# A nanobody against a Flavobacterium PqqD family protein

An arginine on a helix of the target, a PqqD family protein from Flavobacterium, meets the starting nanobody in several ways at once. It forms a salt bridge with CDR2, hydrogen-bonds to that loop's backbone, and lies close to another arginine in the framework. CDR3 covers strands and loops elsewhere in the site.

Target sequence: MKFKITVPAGYQVKNYGNDNLDINVILENKEIFFATLFTTNNIKMLLERDESAFFWAHTMVILKDLKKETIKKFVQEAIDSESLEAIFYKIGNLGQTKGYPSKFEKITDFSNKSE

Starting nanobody: QVQLQESGGGLVQAGGSLRLSCAASERISSFKSVGWFRQGPGKEREFAAAIILLTDRTYYADSVKGRFTISRDNDKNTVYLQMNSLKPDDTAVYYCAARLLSRLGMAVYEENYDYWGQGTQVTVSS

This is the structural model for those sequences.
């Protein structure tokens, strides 16, 4: 299944190894999925900042780093293993969900290397 | 019931600065995110800035990045929008919005916000 990854407007990487990021995964069939990605170092930092015994978030996924290659590899594996709906939250479909273009081909894929 | 009150708007010359405040009637740590949205004359309301309260991760529209800074003060239950290097195109009504922890999706989309302030006018003269 072809897919594209989008990130919030204005996102710029601070530290690939210590960061968090909301993403959408948008499938060619127009389904839109949402998750929040974290690195282990980021979670450790947040636990220490808050002096908390626990950390949780909705639709949380932990990656080694937030490089485009790592994110793309993870999403591809989730699709290939038919695990996307178990890992991500489906928020809607293109053409029916406000804030998104109606056509898959109109979406700019964050995970493609263009530079 | 959550109430949001914006303040700090007004008239400013181009190149100037303003700081908007969004005071919440409840602890802001109770929200998933707080965002600022703006509507210029004859335009659709658009995203300006958002902060994720769990992580302090911030997002900015390209049109304001580098000039605007969103921040929070938990003790005052207030989120701020520091606006520097203001341009006439920044003239708009600025709305503060907050969303519940249960509201999933991107912080940059106004459709994901549950509570809204009444807005504060910012006018940037040339």
């Amino acid at each position: 299944m072809k897919f594209k990854i989008t990130v919030p407007a204005g996102y710029q990487v601070k530290n690939y190894g210590n960061d968090n990021l909301d993403i959408n995964v948008i499938l060619e069939n127009k389904e839109i999925f949402f998750a929040t990605l974290f690195t282990t170092n980021n979670i450790k930092m947040l636990l220490e900042r808050d002096e908390s015994a626990f950390f949780w978030a909705h639709t949380m996924v932990i990656l080694k780093d937030l490089k485009k290659e790592t994110i793309k590899k993870f999403v591809q594996e989730a699709i290939d293993s038919e695990s996307l709906e178990a890992i991500f939250y489906k928020i809607g479909n293109l053409g029916q969900t406000k804030g998104y273009p109606s056509k898959f081909e109109k979406i700019t894929d964050f995970s493609n290397k263009s530079e | 019931q959550v109430q949001l009150q914006e303040s700090g708007g007004g008239l400013v010359q181009a190149g100037g600065s303003l700081r908007l405040s969004c005071a919440a009637s409840e602890r802001i740590s109770s929200f998933k995110s707080v965002g600022w949205f703006r509507q210029g004359p004859g335009k659709e309301r658009e995203f300006a800035a958002a902060i994720i309260l769990l992580t302090d991760r911030t997002y900015y529209a390209d049109s304001v990045k580098g000039r605007f800074t969103i921040s929070r003060d938990n003790d005052k239950n207030t989120v701020y929008l520091q606006m520097n290097s203001l341009k006439p195109d920044d003239t708009a009504v600025y709305y503060c919005a907050a969303r519940l922890l249960s509201r999933l999706g991107m912080a940059v989309y106004e459709e994901n916000y549950d509570y809204w302030g009444q807005g504060t006018q910012v006018t940037v003269s040339s």

All structures and binding outcomes here are computed, and none is measured. Numbering is sequential along each chain, with no antibody scheme. Each variant is built on the best design so far, called the reference, and mutations are always in the binder.

## The CDR2 and CDR3 faces

Tyr59Leu/Leu101Gln changes both loops. In CDR2, Tyr59 rests on the target's Pro8 and Tyr11, while Leu101 in CDR3 only grazes target His58. Predicted affinity declines from the reference. The model cannot place this variant reliably, so there are no new contacts to read. Losing the aromatic ring may matter, but either mutation could be responsible.

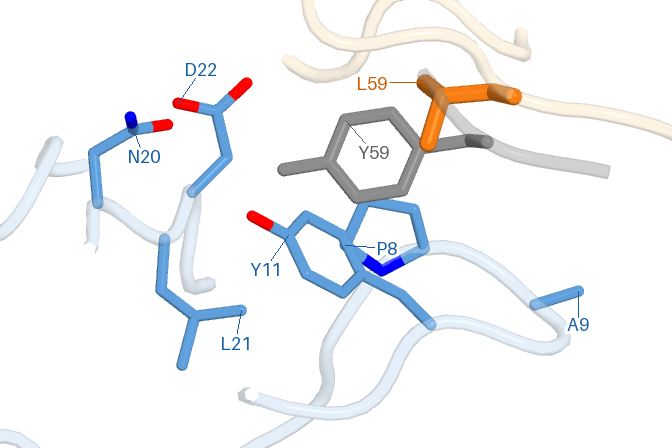
Tyr59Leu near target Pro8 and Tyr11, with the old side chain gray, the new one orange and target residues blue. Each close-up shows one of several predicted models, with close polar atoms joined by dashes; some don't hold up in repeat predictions, and the text doesn't count them.

Gly105Pro replaces a CDR3 glycine that brushes target Asp22 and Phe34. With this mutation, the nanobody is expected to bind more loosely. Proline lies against target Phe34 and Ile91, so added contact alone is not enough; perhaps its ring restricts a backbone conformation the loop needs.

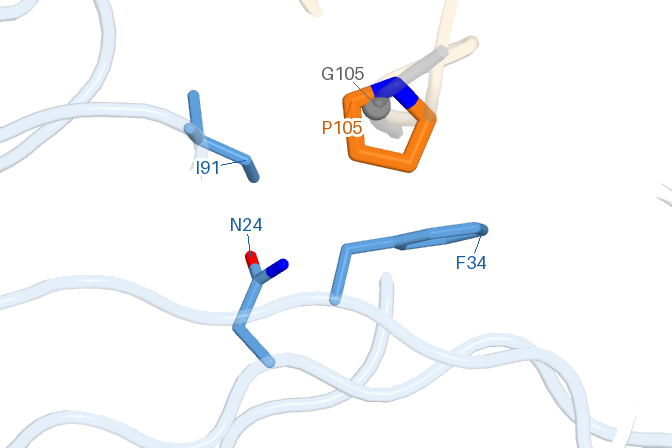
Gly105Pro beside target Asn24, Phe34 and Ile91.

Leu54Phe/Leu101Val pairs another substitution of the lightly engaged Leu101 with one in CDR2, where Leu54 contacts target Phe55 and hydrogen-bonds through its backbone to the helical arginine, Arg49. Against the reference, modelled binding is weaker. No dependable pose emerges, which leaves the cause open, and the starting design remains the reference.

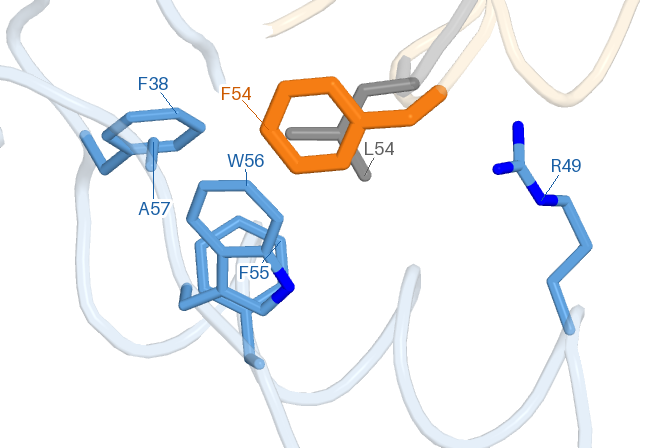
Leu54Phe among target Phe38, Arg49, Phe55 and Ala57.

## The target loops at Pro8 and Tyr100

Val108Glu alters a CDR3 valine that sits on target Pro8. Predicted binding is greatly improved, and this variant becomes the reference. Glutamate keeps the Pro8 contact, extends to target Ala9 and hydrogen-bonds to its backbone. Its methylenes probably stand in for valine while the carboxylate satisfies an exposed amide.

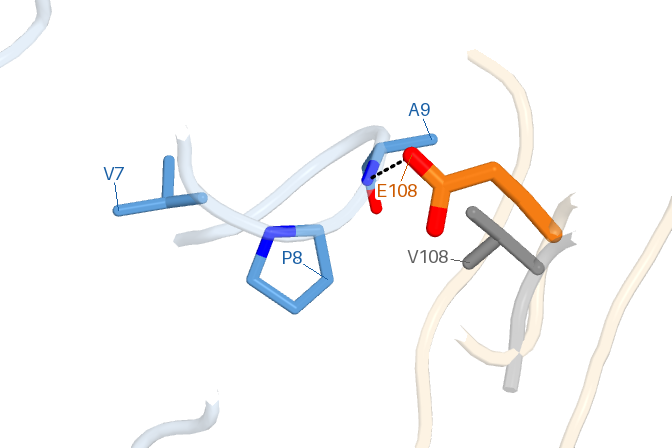
Val108Glu alongside target Val7, Pro8 and Ala9.

Next door, Tyr109Ile replaces a ring lying against target Gly99 and Tyr100. Computed affinity improves on the reference, and the mutation is carried forward. Isoleucine touches the same residues, so the contacts do not explain the gain, although a compact aliphatic group may fit this loop more easily.

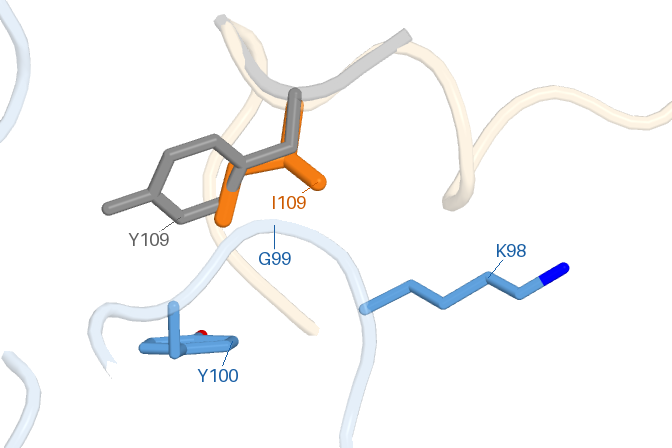
Tyr109Ile beside target Lys98, Gly99 and Tyr100.

## From the target's Leu46 to its Ile91

Thr55Ser removes a methyl group from CDR2, where threonine nestles against target Asn20, Phe38 and Leu46. Once serine is in place, the nanobody is predicted to bind far more loosely. Serine hydrogen-bonds to Asn20 but loses the packing, which suggests that the methyl fills a nonpolar space and a polar bond is poor compensation.

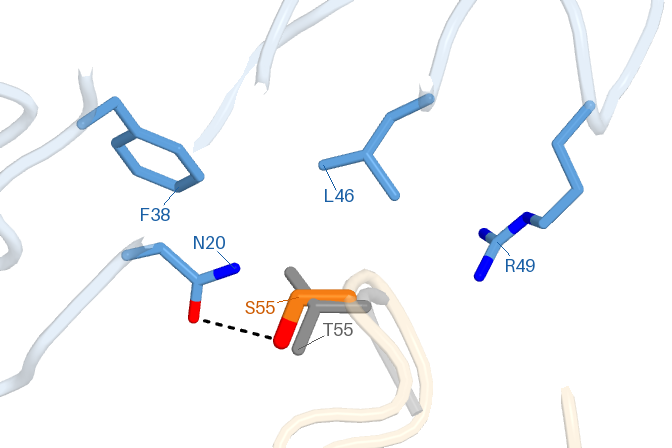
Thr55Ser among target Asn20, Phe38, Leu46 and Arg49.

Lys32Tyr/Asn112Phe puts aromatic rings at CDR1 and CDR3 positions that have no persistent contact with the target. Relative to the reference, computed binding is weaker. Tyr32 hydrogen-bonds to target Asp22, Phe112 settles on target Ile91 and Tyr100, and CDR2 picks up contacts too. These additions leave the decline unexplained.

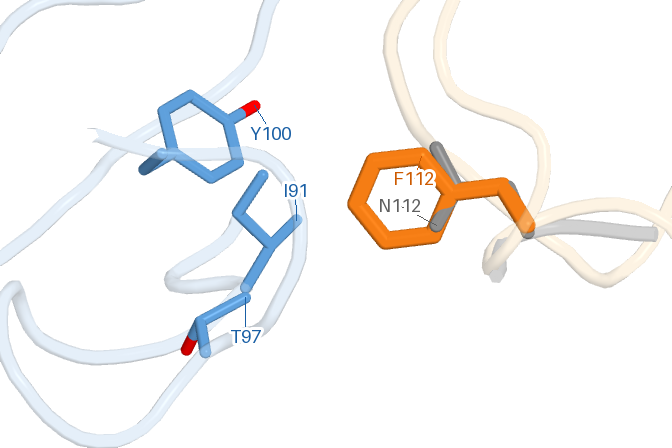
Asn112Phe near target Ile91, Thr97 and Tyr100.

Leu104Tyr/Gly105Ile enlarges adjacent CDR3 residues. Leu104 lies against target Phe34, His58 and Tyr89, while Gly105 skims Phe34 and Ile91. Modelled binding is impaired. Tyrosine keeps leucine's partners and adds a hydrogen bond to His58, and isoleucine reaches target Ile91 and Tyr100. However, binder Leu101 loses its contact with target Trp56, so the combined bulk may shift the loop.

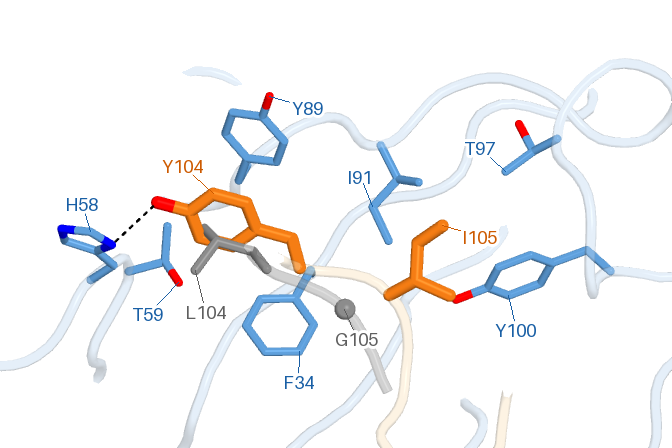
Leu104Tyr/Gly105Ile with target Phe34, His58, Tyr89, Ile91 and Tyr100.

## Around the target's Asp19 and Asn20

Arg57Val shortens a CDR2 side chain that forms a salt bridge with target Asp19. The arginine also leans on the target's Tyr11, hydrogen-bonds to its Gln12 backbone and sits near its positively charged Lys14. Predicted affinity falls below the reference. Valine makes only glancing contact with target Asn20, apparently lacking the reach and charge this spot favors.

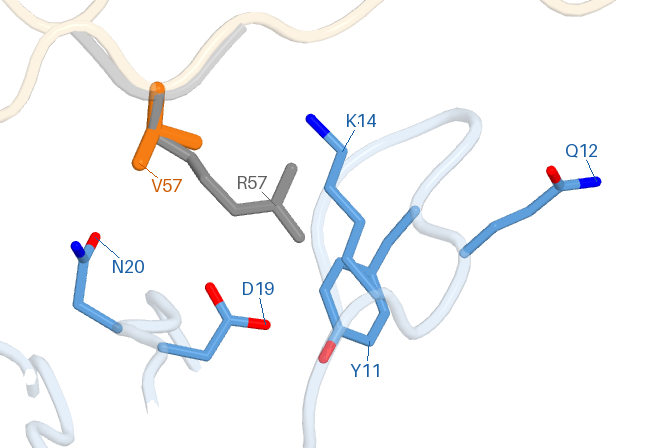
Arg57Val near target Tyr11, Gln12, Lys14, Asp19 and Asn20.

Arg57Lys/Asn112Phe exchanges that same arginine for another cation and again replaces the unengaged Asn112. With both mutations, the nanobody is expected to bind more tightly, and the pair joins the reference. Lysine retains the Asp19 bridge and Tyr11 packing, contacts Asn20, and hydrogen-bonds to Tyr11 and the Asn20 backbone, without the close approach to Lys14. Phe112 again covers target Ile91 and Tyr100. Better charge placement and added nonpolar contact may both help, but neither mutation is tested alone, and Phe112 made the same contacts in the unsuccessful pairing with Lys32Tyr.

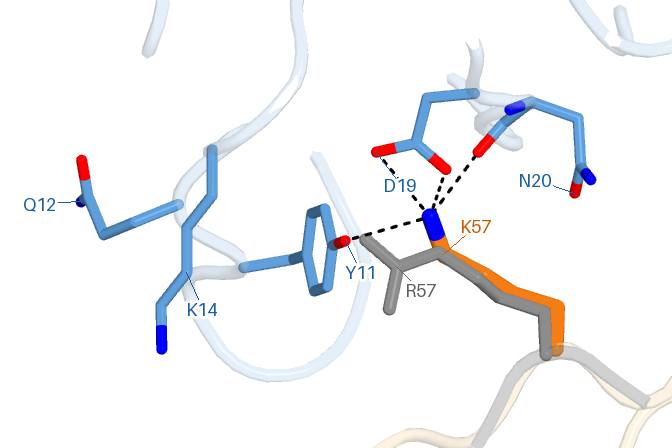
Arg57Lys near target Tyr11, Lys14, Asp19 and Asn20.

Thr55Ser returns on this background, where threonine touches target Asn20, Phe38 and Leu46 and its backbone hydrogen-bonds to Arg49. Compared with the new reference, predicted binding is weaker. Serine retains only the Leu46 contact, and binder Lys57 loses its hydrogen bond to target Tyr11. This again suggests that the methyl helps seat CDR2.

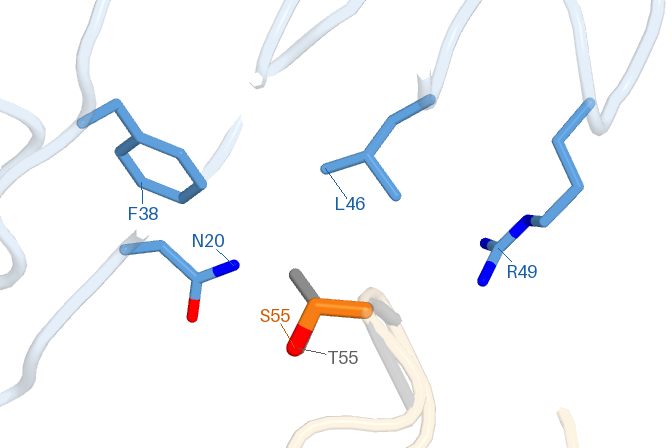
Thr55Ser with target Asn20, Phe38, Leu46 and Arg49.

## CDR3 along the target's strands and loops

Glu111Asp/Phe112Tyr shortens a glutamate that rests against target Lys98 and adds a hydroxyl to the ring on target Ile91 and Tyr100. Computed binding is impaired. Asp111 gains a salt bridge with Lys98, but Tyr112 only brushes Ile91, Thr97 and Tyr100. Lost packing may outweigh the new ion pair, though the two effects cannot be separated.

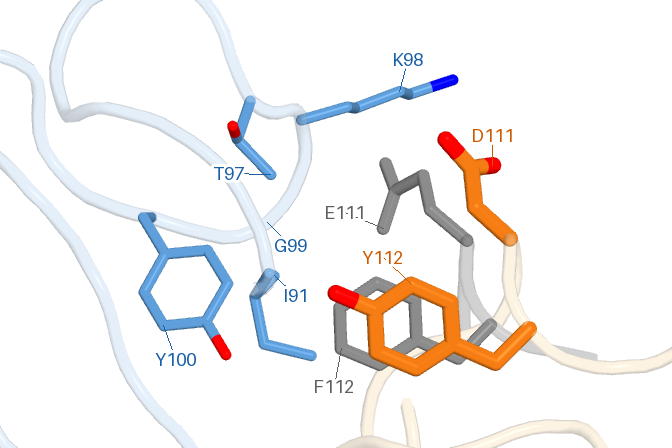
Glu111Asp/Phe112Tyr beside target Ile91, Thr97, Lys98 and Tyr100.

Leu104Pro/Met106Leu changes the leucine on target Phe34, His58 and Tyr89, along with a methionine that spans target Val7, Pro8, Asp22, Ile23, Asn24 and Phe34. Predicted affinity drops far below the reference. All those partners remain, with Pro104 adding target Ile91 and Leu106 adding Thr6, so the contacts do not account for the loss. Proline may strain the loop, or branched leucine may fit less well than flexible methionine.

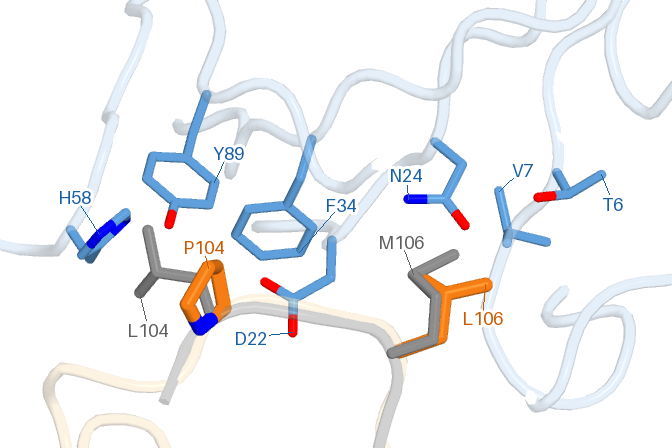
Leu104Pro/Met106Leu among target Thr6, Val7, Asp22, Asn24, Phe34, His58 and Tyr89.

## The target's charges at Asp19 and Lys98

Lys57Asp reverses the charge of the residue that engages target Asp19, Tyr11 and Asn20. With aspartate there, the nanobody is modelled to bind more loosely. Asp57 hydrogen-bonds to Asn20 but puts a negative charge beside Asp19, and binder Thr55 comes away from target Phe38 and Leu46. Repulsion probably unsettles this stretch of CDR2.

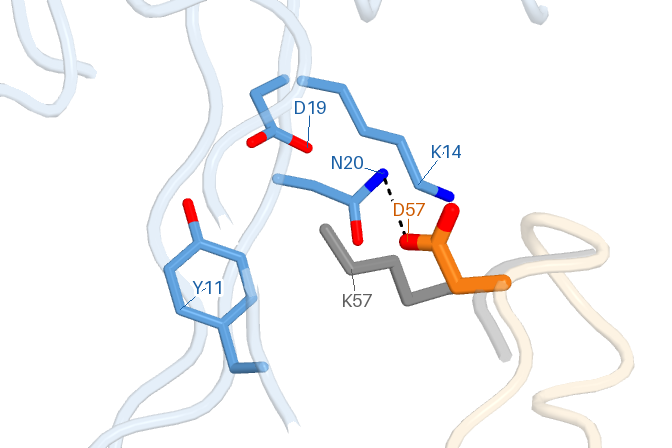
Lys57Asp near target Tyr11, Lys14, Asp19 and Asn20.

Glu111Arg reverses a CDR3 charge, at the glutamate lying against target Lys98. Against the reference, expected binding is weaker. Arginine contacts target Thr97 and Lys98, while binder Leu54, Lys57 and Met106 each give up an interaction. A cation may be less welcome beside Lys98, although no direct charge clash appears.

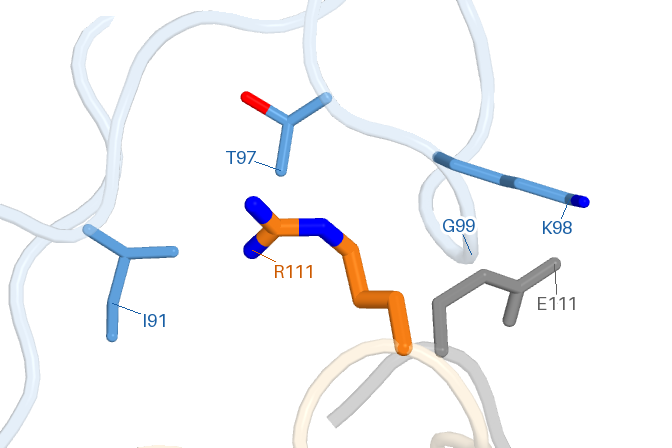
Glu111Arg beside target Thr97, Lys98 and Gly99.

## The whole interface

The best design carries Arg57Lys/Val108Glu/Tyr109Ile/Asn112Phe. It is predicted to bind far better than the starting nanobody, and its interface is modelled with confidence.

Final nanobody: QVQLQESGGGLVQAGGSLRLSCAASERISSFKSVGWFRQGPGKEREFAAAIILLTDKTYYADSVKGRFTISRDNDKNTVYLQMNSLKPDDTAVYYCAARLLSRLGMAEIEEFYDYWGQGTQVTVSS

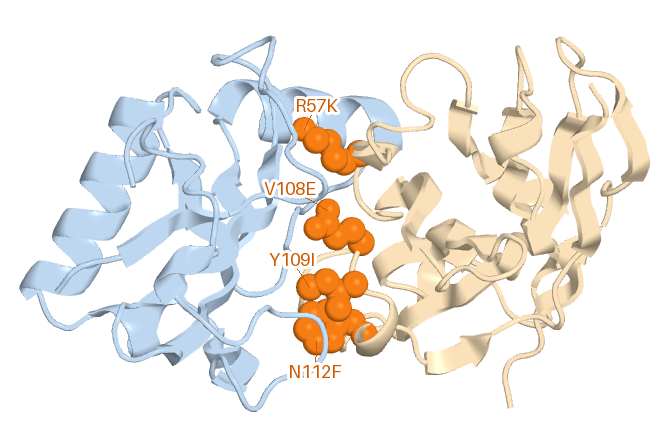
The final complex, with the target pale blue, the binder pale orange and side chains that differ from the start as orange spheres.

In CDR2, the predictions favor threonine at binder position 55, against target Phe38 and Leu46, and a long cation at 57, facing target Asp19. Binder Leu54 and Asp56 engage target Arg49, while Tyr59 covers target Pro8 and Tyr11.

In CDR3, they favor glutamate at 108, reaching the target's Ala9 backbone, and isoleucine at 109; these are the gains traceable to single mutations. The best design also keeps Leu104 and Met106 on the target's strands, glycine between them, Glu111 beside target Lys98, and Phe112 on target Ile91 and Tyr100, although the evidence for 104, 106 and 112 comes only from paired mutations.

The predictions argue against trimming position 55 to serine, placing a short nonpolar or acidic residue at 57, putting arginine at 111, and introducing proline or extra bulk around 104 and 105. Added contacts often accompany weaker predicted binding here, so the models favor side chains that preserve the existing packing and place their polar groups where the target offers a partner.